# Questions at the Interface: A Minibinder for a DinB Superfamily Protein

The target is a DinB superfamily protein from Marininema.

Target sequence: MSQSFLIQHLLFTRDITIATLASTSEEIADVIPKTSTNNIRWHLGHILVTQDQLLFGKLQENSGIPEHYIALFGRDTSPSNWKETGGVPSLKELHTLLDSQKDRITNAFNDQLEKPLPKPFTVKSYTIETFGHMVAFATWHEGYHHGFINGLKRAVNEKNLWPAKA

Starting minibinder sequence: DDFDFDDFEFLNNLSDEEFELLMEASGKMQLYYFLLQSGKYSPEEEKRIYKLARKNFKILMKIEYGVEVN

Every structure, contact and outcome described here is a model's prediction; none of it has been measured in an experiment.

## F19->D

Q: Binder residue F19 sits in helix 2. The model does not settle on how the starting design docks, so what F19 touches is unknown. Would you be able to tell me whether F19->D damages the interface between this binder and the target?

A: Yes, binding likely suffers. D19 has no dependable placement either, so contacts cannot explain the drop. One inference is that a small charged side chain cannot replace the greasy surface of a large aromatic ring. The starting design remains the reference.

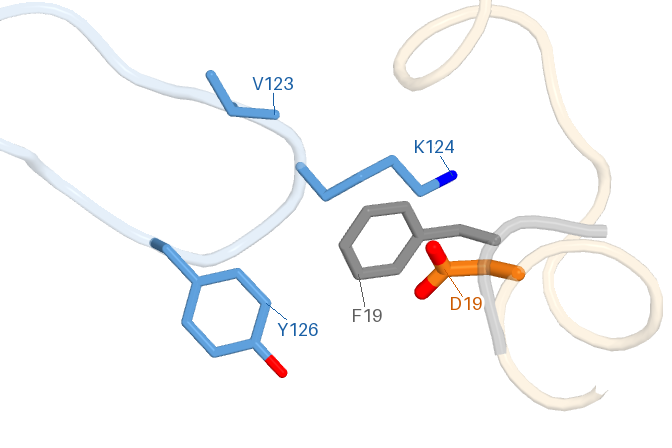
Close-up of F19->D, with the old side chain gray, the new one orange and the target's V123, K124 and Y126 blue. These views use one predicted model apiece and draw its polar contacts as dashes; some don't hold up in repeat predictions, and the text doesn't count them.

## M29->L

Q: M29 is also in binder helix 2, and its partners on the target are equally unsettled. Rank M29->L against the reference: which is predicted to bind the target more strongly?

A: Neither; they look equivalent. The variant's pose is no clearer, so there are no contacts to compare. Both side chains are uncharged, hydrophobic and similar in size, which may be why the swap goes unnoticed. The reference keeps M29.

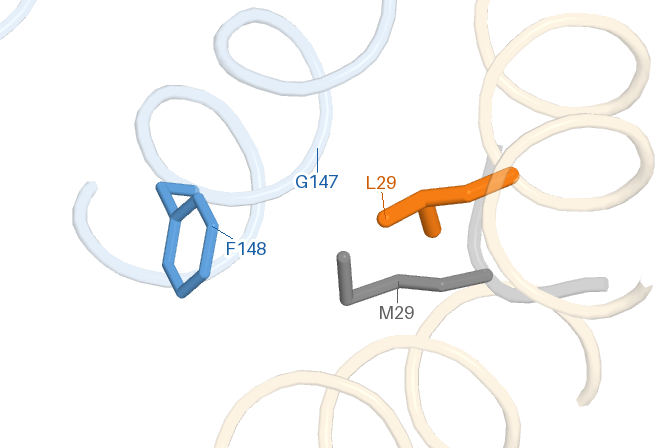
Close-up of M29->L, with the target's G147 and F148 drawn.

## D6->E

Q: D6 lies in binder helix 1, again without a reliable set of target contacts. Would D6->E be considered an affinity-maturing change?

A: No, predicted affinity stays flat. E6 only grazes R75, in a loop of the target. The negative charge is kept and the side chain is merely longer, so a small effect is unsurprising. D6 stays in the reference.

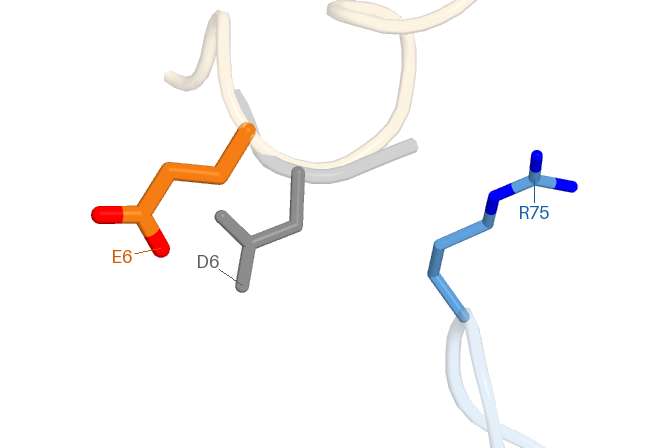
Close-up of D6->E, with the target's R75 drawn.

## F3->K

Q: F3 belongs to the loop at the start of the binder, and its target contacts are unresolved. What happens to binding of the target when the binder carries F3->K?

A: Binding probably stays level. K3 finds no lasting partner on the target. Trading an aromatic ring for a positive charge is a drastic change, yet nothing in the contacts shows why it costs so little. The reference still has F3.

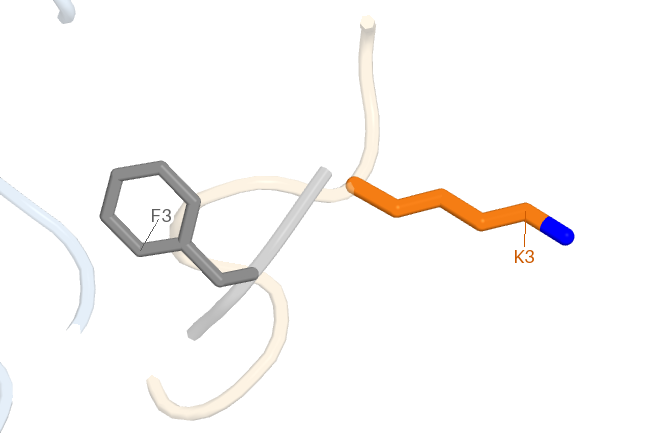
Close-up of F3->K, with the old binder laid onto the new pose and no target residue close enough to be drawn.

## F10->I

Q: F10 is in binder helix 1, and what it touches is unclear. Will the target be bound less tightly after F10->I?

A: No, about equally tightly, by prediction. I10 has no trustworthy placement, so the result says little about this spot. Both residues are hydrophobic, which may be enough while the docking itself is uncertain. F10 stays.

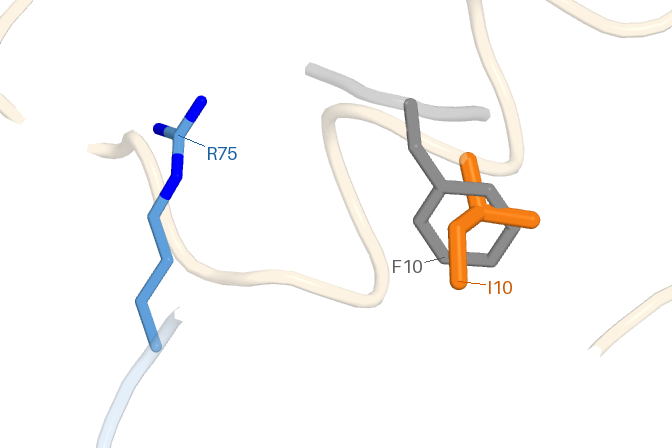
Close-up of F10->I, with the target's R75 drawn.

## R54->F

Q: R54 is in binder helix 3, its target contacts undetermined. Is binding to the target preserved, improved, or reduced following R54->F?

A: Preserved, the model suggests. F54 lies against R154, in a helix of the target. An aromatic ring can rest on an arginine side chain, but here that contact brings no predicted gain. The reference keeps R54.

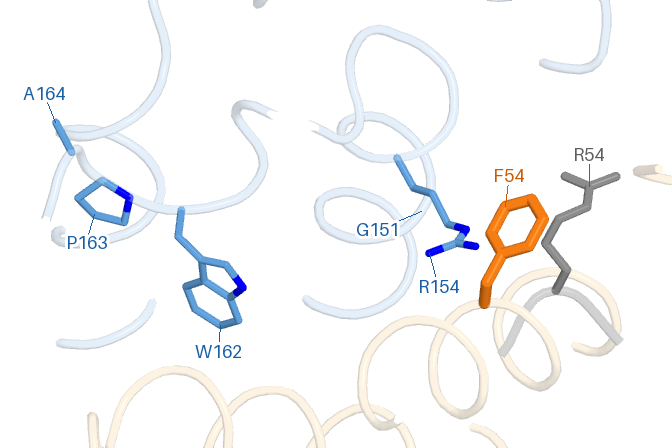
Close-up of R54->F, with the target's G151, R154, W162, P163 and A164 drawn.

## Y50->D

Q: Y50 is in binder helix 3, one turn before R54, and its partners are likewise unknown. Would you be able to tell me whether Y50->D damages the interface?

A: No, it likely benefits binding. D50 forms a salt bridge with the target's R154. Opposite charges attract, and that is the probable source of the gain. This swap is carried forward: the reference now has D50.

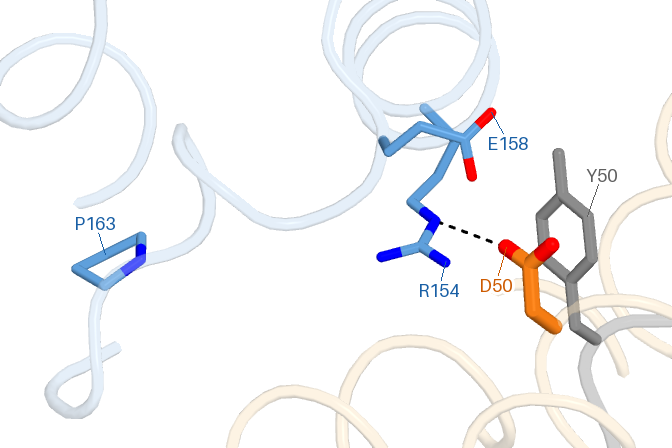
Close-up of Y50->D, with the target's R154, E158 and P163 drawn.

## L60->Y

Q: In the new reference, L60 of binder helix 3 packs against F148, in a helix of the target. Rank L60->Y against that reference: which should bind more strongly?

A: The reference, by a wide predicted margin. With Y60 the model loses its firm view of the docking. Tyrosine is bulkier and more polar than leucine, so it may simply not suit a place that leucine fills. L60 is retained.

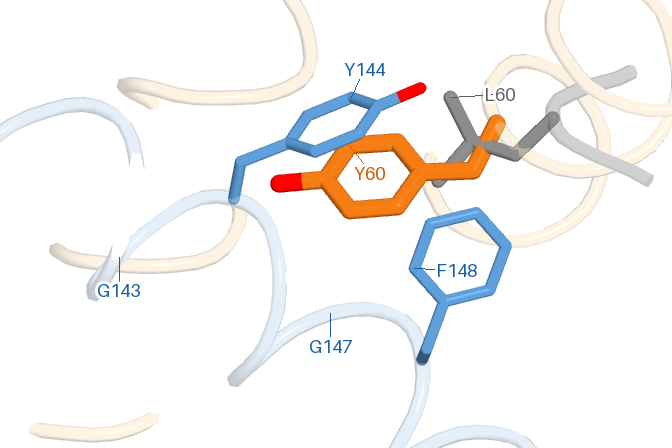
Close-up of L60->Y, with the target's G143, Y144, G147 and F148 drawn.

## D50->R

Q: D50, the residue just carried forward, holds a salt bridge with the target's R154. Would D50->R be considered an affinity-maturing change?

A: No, it erodes predicted affinity, and heavily. R50 has no reliable placement. The likely reason is charge: an arginine facing R154 would repel it, where aspartate attracts. Of the three residues tried here, aspartate is favored over both tyrosine and arginine. D50 stays.

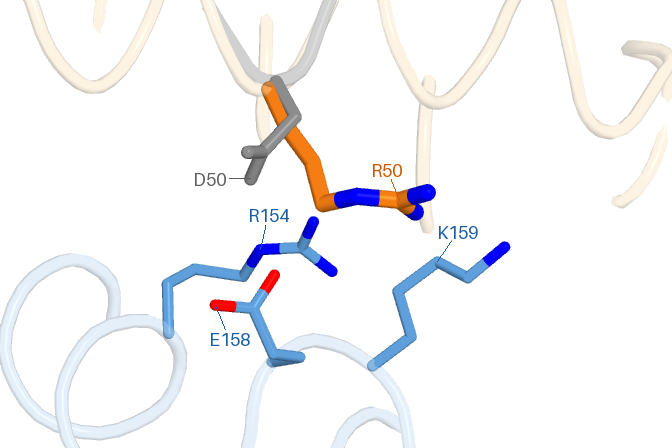
Close-up of D50->R, with the variant laid onto the earlier design's pose and the target's R154, E158 and K159 drawn.

## N12->Y

Q: The side chain of N12, in binder helix 1, hydrogen-bonds to the target's backbone at T122 and K124 and packs on V123. What happens to binding when the binder carries N12->Y?

A: Binding probably deteriorates. Y12 has no settled position on the target. Tyrosine is polar too, but much larger, and perhaps cannot take over the place of the compact asparagine. N12 stays in the reference.

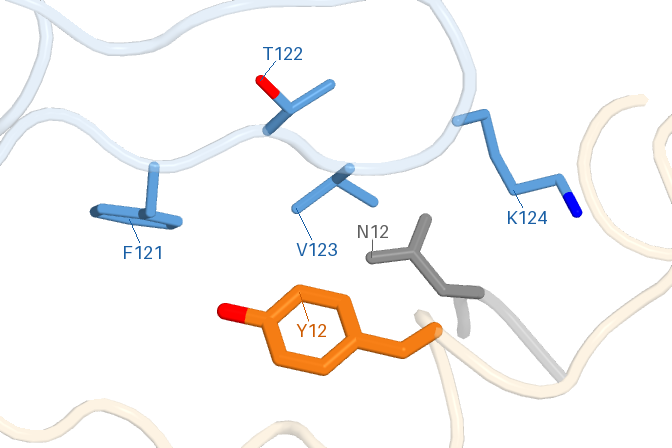
Close-up of N12->Y, with the target's F121, T122, V123 and K124 drawn.

## V67->Q

Q: V67 sits in the loop near the binder's end and packs on the target's T35. Will the target be bound less tightly after V67->Q?

A: No, about equally tightly, by prediction. Q67 merely brushes T35. Elsewhere, binder residue D7 gains a hydrogen bond to H141 while F3 loses its packing on M134. A contact at the edge, with one small partner, may have little to lose. V67 is kept.

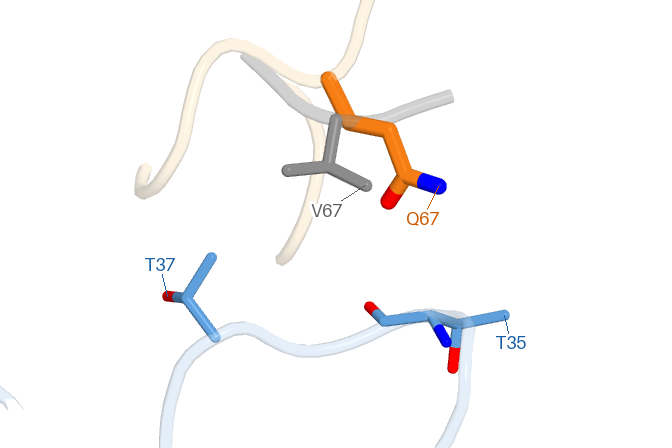
Close-up of V67->Q, with the target's T35 and T37 drawn.

## F8->V

Q: F8, in binder helix 1, packs on three residues in target helices: L54, F137 and H141. Is binding to the target preserved, improved, or reduced following F8->V?

A: Improved, and by a large predicted margin. V8 keeps F137 and adds F121 and V123, on a target strand. Nearby, D2 gains a salt bridge with K119, though F5 gives up F121 and M134. A smaller hydrophobic side chain probably suits this spot better than a bulky ring. The swap is carried forward, so the reference now has D50 and V8.

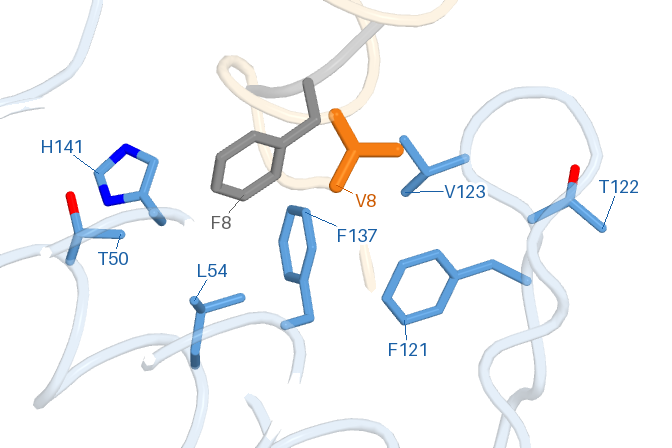
Close-up of F8->V, with the target's T50, L54, F121, T122, V123, F137 and H141 drawn.

## S26->G

Q: S26 is in binder helix 2, lightly touching the target's W140, G143 and Y144. Would you be able to tell me whether S26->G damages the interface?

A: Yes, binding likely suffers, and severely. G26 has no lasting target contact, and D2 loses its salt bridge with K119. Glycine has no side chain and tends to loosen helices, which may contribute, but such light contacts do not account for so large a fall. S26 stays.

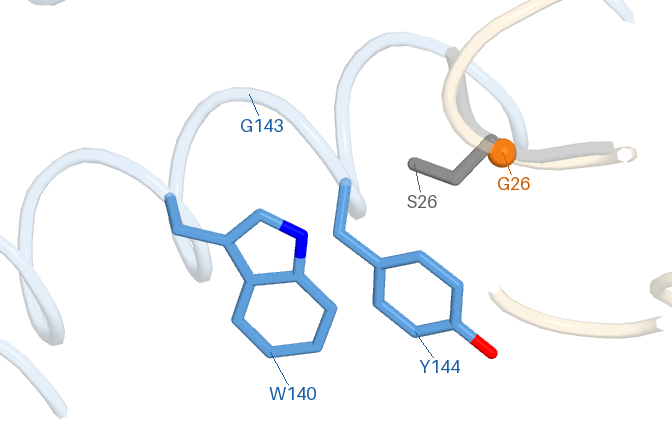
Close-up of S26->G, with the target's W140, G143 and Y144 drawn.

## L14->A

Q: L14, in the loop after binder helix 1, gives a hydrogen bond from its backbone to the target's K124. Rank L14->A against the reference: which is predicted to bind more strongly?

A: The reference, by far. A14 keeps the same backbone bond, so that bond cannot be the explanation. Binder residue L22 does lose its packing on W140. Leucine's extra bulk may help hold the binder's own shape, but that is a guess. L14 stays.

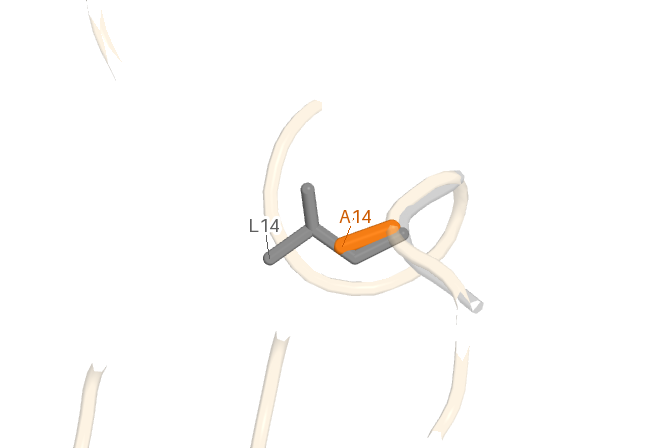
Close-up of L14->A, with no target residue close enough to be drawn.

## S26->A

Q: Back to S26 and its light touches on W140, G143 and Y144. Would S26->A be considered an affinity-maturing change?

A: No, it sharply erodes predicted affinity. A26 packs on Y144, yet L22 loses W140, Q30 loses G143, and Y65 loses a hydrogen bond to H43. Alanine and glycine both lack serine's hydroxyl, but no hydrogen bond to the target is seen from S26, so the reason stays open. S26 remains.

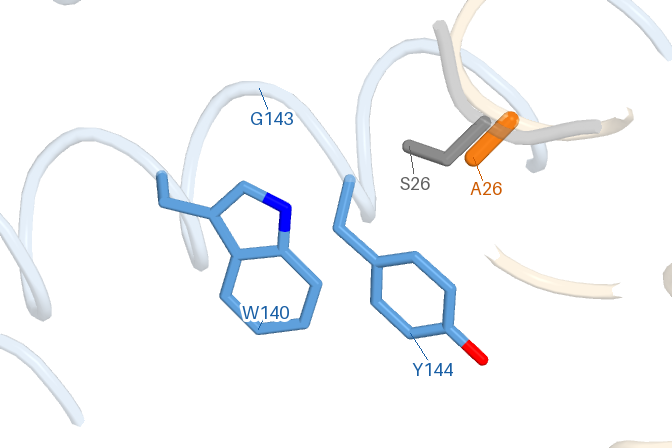
Close-up of S26->A, with the target's W140, G143 and Y144 drawn.

## F10->L

Q: The docking is now clear enough to place F10: it packs on the target's R75. What happens to binding when the binder carries F10->L?

A: Binding probably deteriorates, and greatly. L10 has only a glancing contact with Y144. D4 gains a salt bridge with R75, but F3 loses K119. Leucine lacks the flat aromatic face that can cover an arginine, a plausible reason. The earlier tie with isoleucine came while the pose was unsettled, so it is a weak test of this idea. F10 stays.

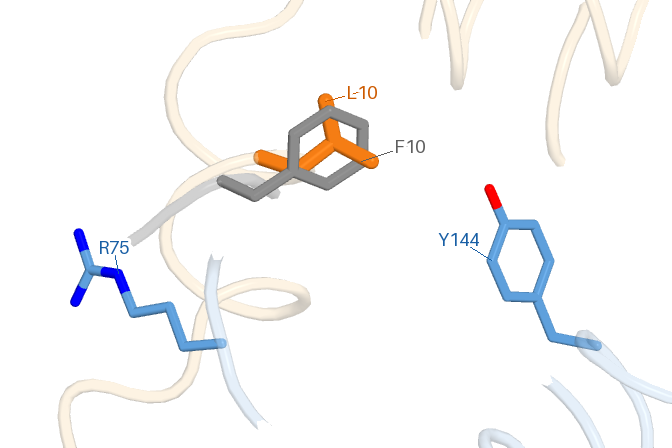
Close-up of F10->L, with the target's R75 and Y144 drawn.

## N12->L

Q: N12 still bonds to the target's backbone at T122 and K124 and packs on V123. Will the target be bound less tightly after N12->L?

A: Yes, far less tightly, by prediction. L12 still packs on V123, but both hydrogen bonds are gone. Leucine cannot make them, which probably explains much of the loss. Neither leucine nor tyrosine replaces asparagine here, and N12 stays.

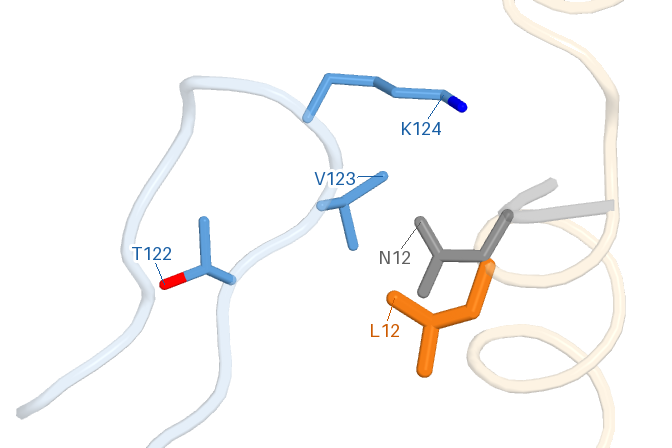
Close-up of N12->L, with the target's T122, V123 and K124 drawn.

## R54->W

Q: R54 now forms a salt bridge with the target's E158. Is binding to the target preserved, improved, or reduced following R54->W?

A: Improved, the model expects. W54 packs on R154 and A155. F5 also gains M134, and D7 gains a salt bridge with R75. The large aromatic surface may repay the lost charge pair, though the distant changes could share in the gain. The swap is carried forward, joining D50 and V8 in the reference.

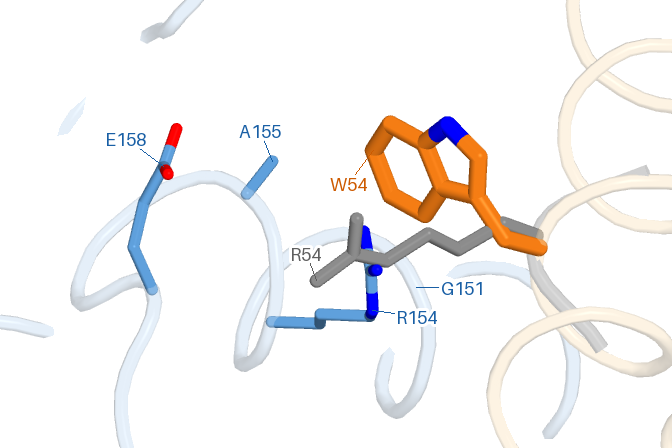
Close-up of R54->W, with the target's G151, R154, A155 and E158 drawn.

## Y65->F

Q: Y65, in binder helix 3, packs on T37, N38 and F148 and hydrogen-bonds to N38 and H43 of the target. Would you be able to tell me whether Y65->F damages the interface?

A: No, binding likely holds. F65 loses the hydrogen bonds but still packs on N38, H43 and F148. The aromatic ring, common to both residues, may matter more than the hydroxyl. With no predicted gain, the reference keeps Y65.

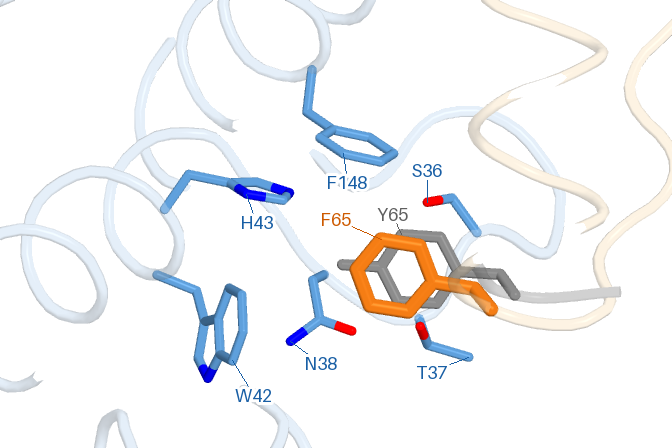
Close-up of Y65->F, with the target's S36, T37, N38, W42, H43 and F148 drawn.

## The overall best

The best design is the reference as it now stands, with Y50->D, F8->V and R54->W. It is predicted to bind far more strongly than the starting design, and its docking is now modelled with confidence.

Final binder sequence: DDFDFDDVEFLNNLSDEEFELLMEASGKMQLYYFLLQSGKYSPEEEKRIDKLAWKNFKILMKIEYGVEVN

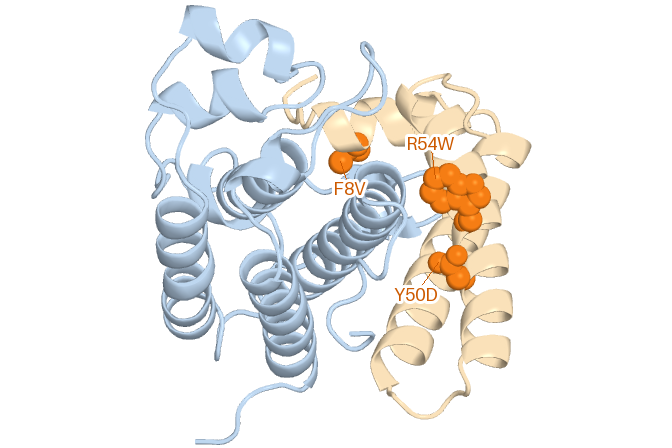
The whole final complex, with the target pale blue, the binder pale orange and the side chains that differ from the start shown as orange spheres.

## What this target wants from a binder

The predictions favor a binder that matches charge at the rim and fits hydrophobic side chains closely in between. At position 50, facing R154, they favor a negative charge and warn against a positive one. At 54, a broad aromatic such as tryptophan is favored beside R154 and A155; phenylalanine brought no gain, but only in the unsettled starting design.

Helix 1 of the binder meets the target's strand. Position 8 wants a compact hydrophobic residue near F121, V123 and F137, and position 12 wants asparagine, whose side chain reaches the backbone at T122 and K124. Phenylalanine at 10 is favored over leucine against R75. Leucine at 60 suits the surface around Y144, G147 and F148, where tyrosine does badly.

Some positions are sensitive for less obvious reasons. Serine at 26 and leucine at 14 are best left alone, although their own contacts do not say why, and a charge at 19 is best avoided. Position 65 seems to need its ring more than its hydroxyl, and 67 tolerates a polar residue. Swaps at 3, 6 and 29 also looked neutral, but they were tried only before the docking was clear, so that tolerance is less certain.